# Editing an antibody against the YoeB surface

The antibody in this run covered a mixed surface on YoeB, a putative bacterial mRNA interferase. It spanned an acidic strand near the N-terminus and neighbouring helices, where hydrophobic side chains lie among charged ones.

Target sequence: MYEIEFSKEAVKHVLLMRKSSPQLFKKLEKLLDELREHPYTGTGHPEQLRYLEGVWSRQLDKKNRIRYMVNETTVIVFIISAWGHYDDK

Starting antibody Fv: VH: QVQLQESGPGLVKPSQTLSLSCTVSGGSISSSKSYWSWIRQYPGKGLEWIGYIRYRGRTNYNPSLKSRITISQHTSENQFSLKLNSVTVADTAVYYCARRPDLYTEERDADIWGQGTMVTVSS VL: QSVLTQPPSASGSPGQSVTISCTGTSSDVDDMELVSWYQHHPGKAPKLIISEGDFRQSGVPDRFSGSKSGNTASLTVSGLQAEDEAEYYCSSSVEGSQWVFGGGTKLTVL

The two are predicted to dock like this:
Amino acid sequence: MYEIEFSKEAVKHVLLMRKSSPQLFKKLEKLLDELREHPYTGTGHPEQLRYLEGVWSRQLDKKNRIRYMVNETTVIVFIISAWGHYDDK
Amino acid sequence: QVQLQESGPGLVKPSQTLSLSCTVSGGSISSSKSYWSWIRQYPGKGLEWIGYIRYRGRTNYNPSLKSRITISQHTSENQFSLKLNSVTVADTAVYYCARRPDLYTEERDADIWGQGTMVTVSS
Amino acid sequence: QSVLTQPPSASGSPGQSVTISCTGTSSDVDDMELVSWYQHHPGKAPKLIISEGDFRQSGVPDRFSGSKSGNTASLTVSGLQAEDEAEYYCSSSVEGSQWVFGGGTKLTVL
């Protein structure tokens, strides 16, 4: 299983989500459980971003995505962002 | 229902190694959602975080103590341990083990502490 | 090393309100939205009473409340009772990083 770590920005996103969007937060929890087991497959249409080498994305809903990187050496999934706007080219 | 219990000697001589164990019951030390932590409190002073270990063995230590600390997991006994090398009287404290959940779970009430064990460093 | 600064003591009479401050002084742990508050009676384990700035833990009376403004978190104890006499610690932690405690505040109920 992978360990999950969060950027400082992603921490702020998750805390805001927990307070303001409980249903979206439950979706995030399920995605995090999947990331611990299989970071490249699962719900939310996992895809590698075009201009951000090594960066993966999954949908939380129509407006929100998580962005993350997978370090296979340390076995860590690093969550870059979890809420709000990001450049999805 | 996770419970934590510290064990180890209450008296350690200066320059020796302080060794403590924390036994986990009602849960597994292999949980991917927990930070297995050591904290201490000096007599009449505040709390000081010592470090944690994650289920895969990854550790993080208080930088002020890092050169003297080893935190290890003992999965078969469902325990994690603290070794603090080269102790002095300044290391006399109540030592706590604690389990902190991931900050990103709904386990907002799952911050669980042992009762603490007093360790005195004296000749 | 990160520092959370608390006043060393606070006091109030039964029925009054007391506010304890916790001010961040380091960029490494200056996200005060993750501040937690612990109540510590001598001889017992520390008890988490407020997490994430303002979330009251199960079984904690509603006269305990947390708030944040800028780099300062505050714990307010209203309707003071004798059993509220204890040491109070703020703490801060970011996922995967250090767990930092303030110096503690000894609350006396007069």

All structures and outcomes here are model predictions, untested by experiment. Numbering runs sequentially along each chain, and antibody residues are marked heavy or light. Each trial edited the best design so far, called the parent sequence.

## Trial 1: Heavy 55 and 58, light 34

Relative to the parent sequence, heavy p.Tyr55Phe, heavy p.Arg58Tyr and light p.Leu34Ser gave an equivalent predicted binder and were dropped.

In CDR-H2, heavy Phe55 kept its packing but, lacking a hydroxyl, lost hydrogen bonds to the target's Met1 and Tyr2 backbone. Heavy Tyr58 gave up salt bridges to target Glu3 and Glu5, and light Ser34 left target Val11 and Leu15. New packing on Leu15 by other residues may have compensated.

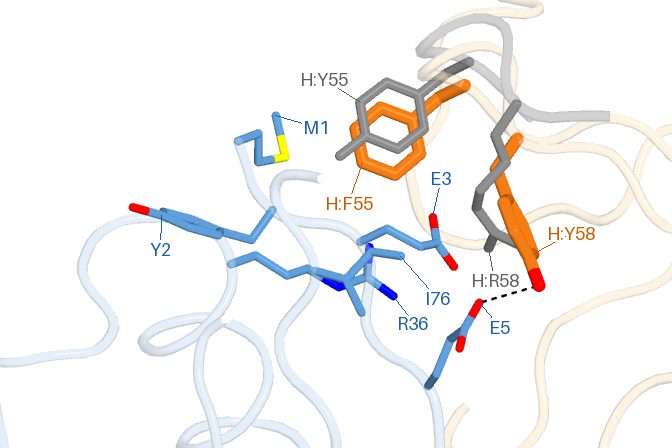
Heavy p.Tyr55Phe and p.Arg58Tyr near target Met1, Tyr2, Glu3 and Glu5, with old side chains gray, new ones orange and target residues blue. Here and below, any dashes link polar atoms that lie close in one sampled model; the description keeps to bonds found in a majority of the models.

## Trial 2: Heavy 55, light 27

The binder was changed by heavy p.Tyr55Ile and light p.Ser27Gly, with no net effect on predicted binding. The parent sequence stayed.

Heavy Ile55 still packed against target Met1 and Glu3, and its backbone hydrogen-bonded to Glu3, replacing tyrosine's bonds. An aromatic ring therefore seemed dispensable. Light position 27 made no lasting contact either way.

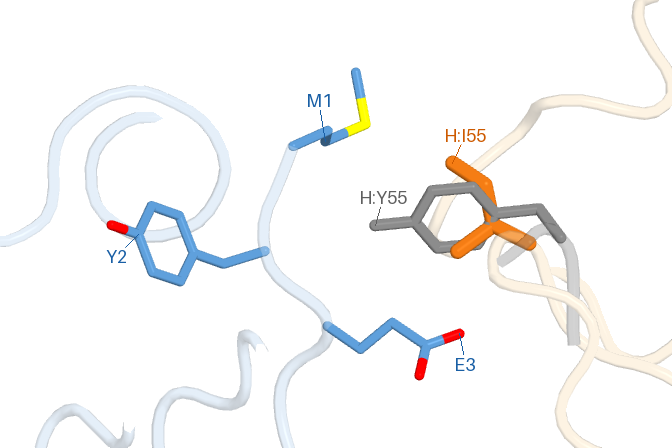
Heavy p.Tyr55Ile beside target Met1, Tyr2 and Glu3.

## Trial 3: Heavy 32, light 52

The variant with heavy p.Ser32Ala and light p.Glu52Trp showed improved predicted binding and became the parent sequence.

In CDR-L2, light Trp52 traded a salt bridge to target Arg18 for packing against it, while keeping contact with Leu15. Heavy Ala32, like serine, only grazed target Met1 and Arg36. Elsewhere, heavy Tyr35 and Arg54 engaged target Glu5, and heavy Arg108 no longer crowded the like-charged target Arg18. The gain could not be assigned to either edit.

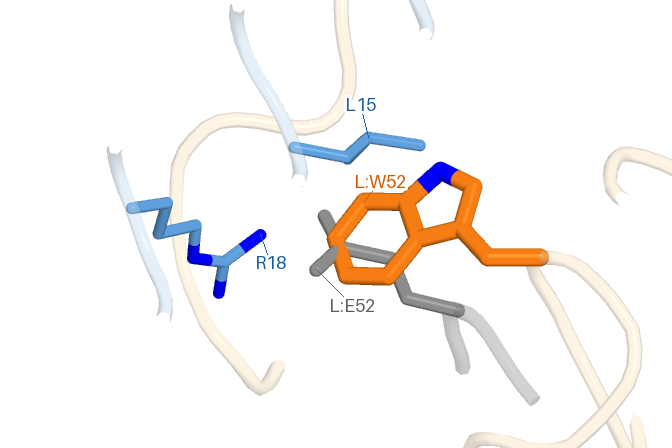
Light p.Glu52Trp beside target Leu15 and Arg18.

## Trial 4: Heavy 104, light 31

Heavy p.Tyr104Gly and light p.Asp31Ser left the predicted affinity about level with the parent sequence, and were not kept.

In CDR-H3, heavy Tyr104 had only brushed target Leu15, so there was probably little to lose. Light Ser31 gave up a salt bridge to target Lys12, but light Asp30 took it over, suggesting that neighbouring acids could cover for each other.

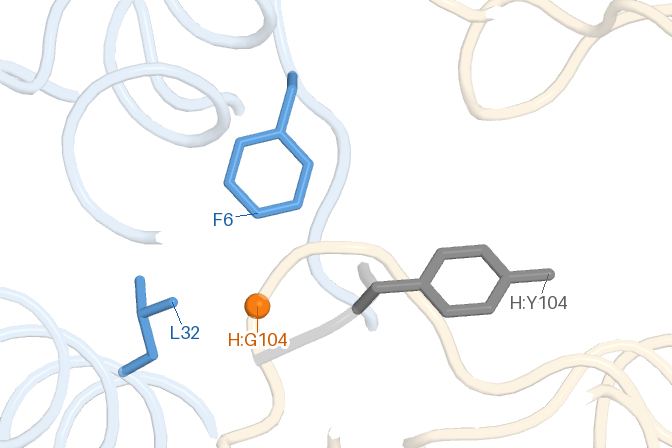
Heavy p.Tyr104Gly near target Phe6 and Leu32, with the old binder laid onto the new pose.

## Trial 5: Heavy 54 and 104, light 34

Heavy p.Arg54Val, heavy p.Tyr104Trp and light p.Leu34Ile were introduced together. Predicted binding was impaired, and the parent sequence stayed.

Heavy Val54 still touched target Glu3 but could make neither arginine's salt bridge to Glu5 nor its hydrogen bond to the Ile4 backbone. Heavy Trp104 packed against target Phe6, Val11 and Val14, while light Ile34 shifted from Val11 to Leu15. The added hydrophobic contact apparently did not offset the polar losses.

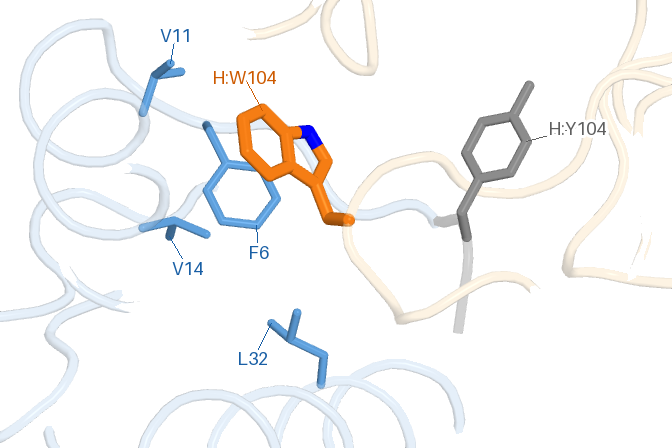
Heavy p.Tyr104Trp among target Phe6, Val11, Val14 and Leu32, with the old binder laid onto the new pose.

## Trial 6: Heavy 54 and 55

The heavy p.Arg54His and p.Tyr55Leu variant showed reduced predicted binding and was discarded.

Heavy His54, shorter and mostly neutral, lost the same links to target Ile4 and Glu5. Heavy Leu55 kept its packing but lost the hydrogen bond to target Met1. Since phenylalanine and isoleucine had been tolerated there, losing arginine was the likelier cause.

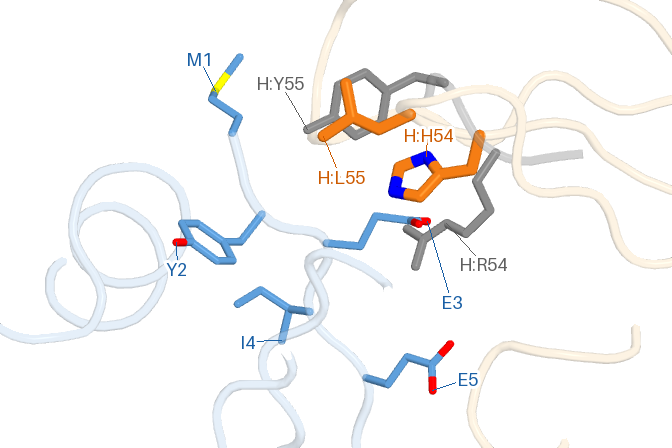
Heavy p.Arg54His and p.Tyr55Leu along target Met1 through Glu5.

## Trial 7: Heavy 56, light 52

Heavy p.Arg56Tyr and light p.Trp52Leu made a far poorer predicted binder than the parent sequence, which was retained.

Heavy Arg56 had lain against target Glu3 and Val75, and light Trp52 against target Leu15 and Arg18. The variant could not be placed reliably on the target, so its contacts offered no explanation.

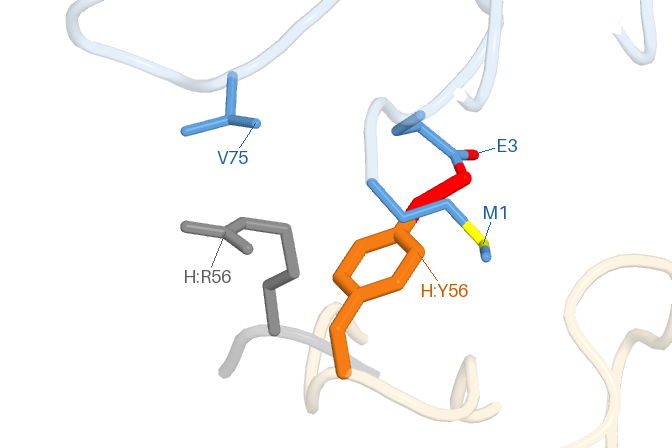
Heavy p.Arg56Tyr with target Met1, Glu3 and Val75.

## Trial 8: Heavy 58 and 107

After heavy p.Arg58Lys and p.Glu107Thr, predicted binding weakened, and neither edit was kept.

Heavy Arg58 had bridged target Glu3 and Glu5 and packed on Ile76, whereas lysine reached only Glu3. Heavy Thr107 lost a glancing contact with target Arg18. The pose shifted, and heavy Tyr35 and Arg54 also released Glu5. Because tyrosine at heavy 58 had been tolerated, this wider rearrangement may have mattered more than one salt bridge.

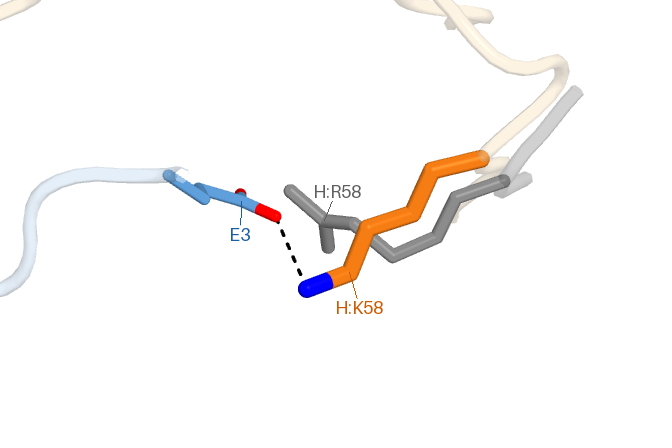
Heavy p.Arg58Lys beside target Glu3, with the old binder laid onto the new pose.

## Trial 9: Light 30 and 31

The light p.Asp30Thr and p.Asp31Gly variant bound less well in the prediction and was set aside.

In CDR-L1, light Thr30 packed against target Lys8 and Lys12, but light Gly31 lost the Lys12 salt bridge. Unlike in trial 4, no acid remained at light 30 to take over, a plausible reason for the decline. Heavy Tyr35 and Arg54 also lost target Glu5.

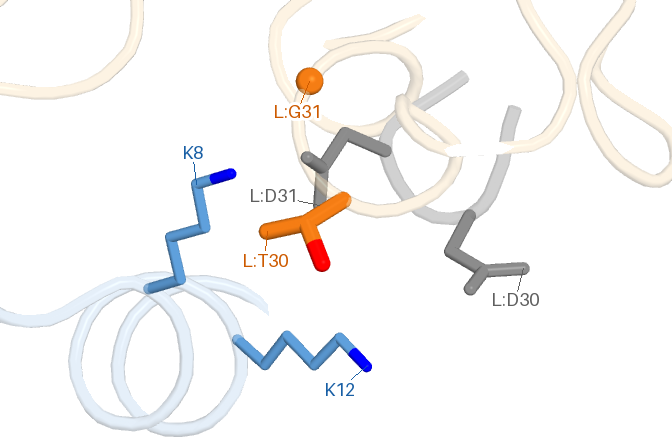
Light p.Asp30Thr and p.Asp31Gly near target Lys8 and Lys12, with the old binder laid onto the new pose.

## Trial 10: Heavy 35 and 52

Relative to the parent sequence, heavy p.Tyr35Ile and p.Tyr52Phe produced a poorer predicted binder and were dropped.

Both edits removed hydroxyls near target Glu5. Heavy Tyr35 had hydrogen-bonded to it, while heavy Tyr52 had only skimmed it. Neither replacement held a contact, and heavy Arg54 lost its Glu5 salt bridge, suggesting that this carboxylate was better served by polar neighbours.

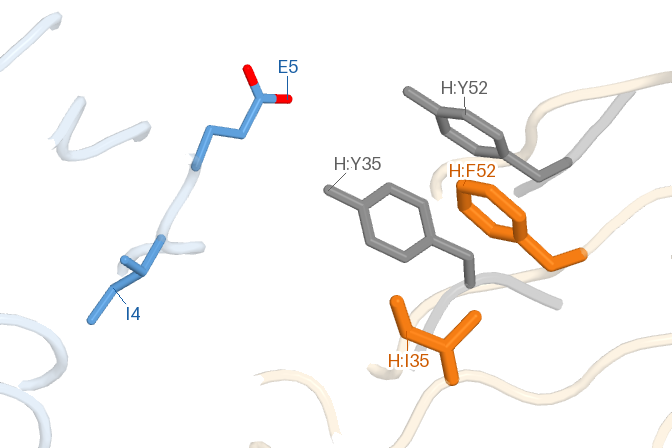
Heavy p.Tyr35Ile and p.Tyr52Phe near target Ile4 and Glu5.

## Trial 11: Heavy 107, light 52 and 53

The binder received heavy p.Glu107Asp, light p.Trp52Glu and light p.Gly53Leu. Predicted binding was enhanced, making this the new parent sequence.

Light Glu52 restored the original salt bridge to target Arg18 and still touched Leu15. Light Phe55 now packed on Arg18, so that residue had both a countercharge and an aromatic neighbour. Heavy Asp107 and light Leu53 made no stable contacts, so any contribution was probably indirect. With gains accompanying both directions of the swap, light 52 showed no clear preference between glutamate and tryptophan.

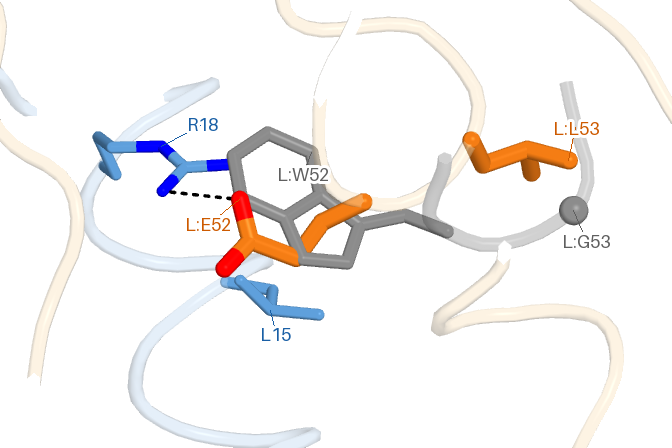
Light p.Trp52Glu and p.Gly53Leu near target Leu15 and Arg18.

## Trial 12: Heavy 104, light 54

The variant carrying heavy p.Tyr104His and light p.Asp54Glu showed essentially unchanged predicted binding and was not adopted.

Heavy 104 hydrogen-bonded to target Arg18 through its backbone, which histidine preserved. Light Glu54 kept aspartate's salt bridge to target Lys19 and added packing, without evident benefit.

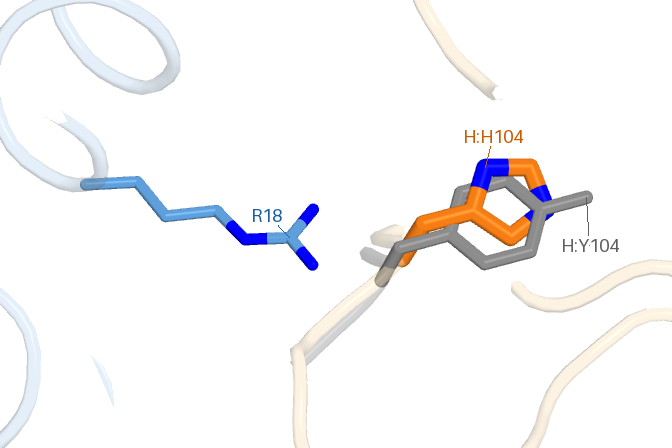
Heavy p.Tyr104His beside target Arg18.

## Trial 13: Heavy 104, light 34

Heavy p.Tyr104Arg and light p.Leu34Ile made the antibody a poorer predicted binder, so the parent sequence stood.

Heavy Arg104 lost the backbone hydrogen bond to target Arg18, perhaps through charge repulsion. Light Ile34 loosened leucine's contact with target Val11. Both unsuccessful edits at heavy 104 came with this isoleucine, so their effects could not be separated.

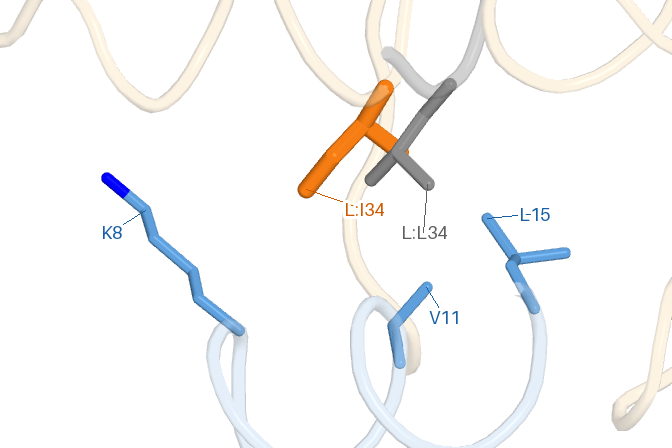
Light p.Leu34Ile near target Lys8, Val11 and Leu15.

## Trial 14: Heavy 32 and 55

With heavy p.Ala32Pro and p.Tyr55Ser, predicted binding strengthened, and both edits were carried forward.

In CDR-H1, heavy Pro32 kept alanine's packing on target Met1, added Arg36 and may have stiffened the loop. Heavy Ser55 gave up Met1 but hydrogen-bonded to target Glu3 through both backbone and side chain, its short hydroxyl apparently suiting that acid. Neither edit was tested alone.

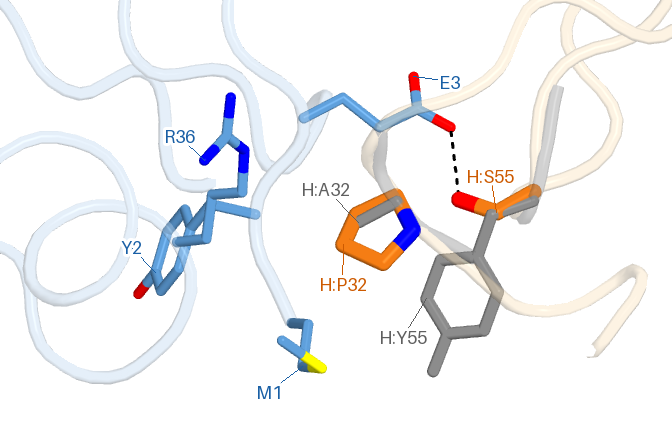
Heavy p.Ala32Pro and p.Tyr55Ser with target Met1, Tyr2, Glu3 and Arg36.

## Trial 15: Heavy 54 and 56

The heavy p.Arg54Tyr and p.Arg56Leu variant showed greatly reduced predicted binding and was discarded.

Heavy Arg54 had formed a salt bridge with target Glu3 and a hydrogen bond to the Ile4 backbone. Heavy Arg56 had contacted target Glu3 and Val75. No dependable pose emerged without them, plausibly because the acidic strand had lost two positive partners.

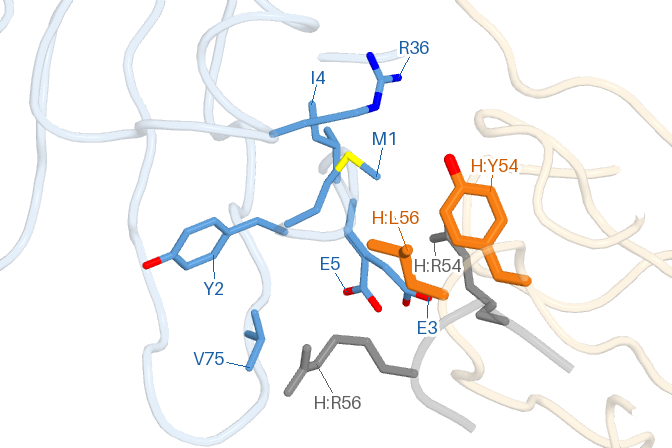
Heavy p.Arg54Tyr and p.Arg56Leu near target Glu3, Ile4, Glu5 and Val75.

## What the predictions favor

The best design came from trial 14. It differed from the start by heavy p.Ser32Pro, p.Tyr55Ser and p.Glu107Asp, plus light p.Gly53Leu. Its predicted binding was far better, though confidence in the modelled interface was moderate.

Final sequence: VH: QVQLQESGPGLVKPSQTLSLSCTVSGGSISSPKSYWSWIRQYPGKGLEWIGYIRSRGRTNYNPSLKSRITISQHTSENQFSLKLNSVTVADTAVYYCARRPDLYTEDRDADIWGQGTMVTVSS VL: QSVLTQPPSASGSPGQSVTISCTGTSSDVDDMELVSWYQHHPGKAPKLIISELDFRQSGVPDRFSGSKSGNTASLTVSGLQAEDEAEYYCSSSVEGSQWVFGGGTKLTVL

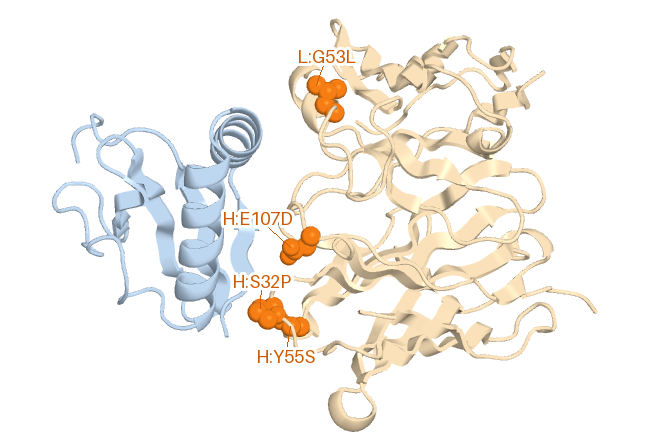
The final complex, with the target pale blue, the binder pale orange and side chains differing from the start as orange spheres.

On the target's Glu3 and Glu5 strand, the predictions favored arginines at heavy 54 and 56, with serine between them. Every variant replacing either arginine fared worse, though always alongside other edits. Evidence for heavy Arg58 was more mixed.

On the helices, the favored design matched charges: light Asp28, Asp30 and Asp31 faced target Lys8 and Lys12, light Glu52 and Asp54 met Arg18 and Lys19, and heavy Lys33 and Asp102 paired with target Asp33 and Arg36. Nonpolar packing came from heavy Pro32 on target Met1, heavy Leu103 on Phe25, light Leu34 on Val11 and light Phe55 on Arg18.

The predictions argued against stripping polar partners from target Glu5, removing both acids at light 30 and 31, or pairing light Ile34 with tryptophan or arginine at heavy 104.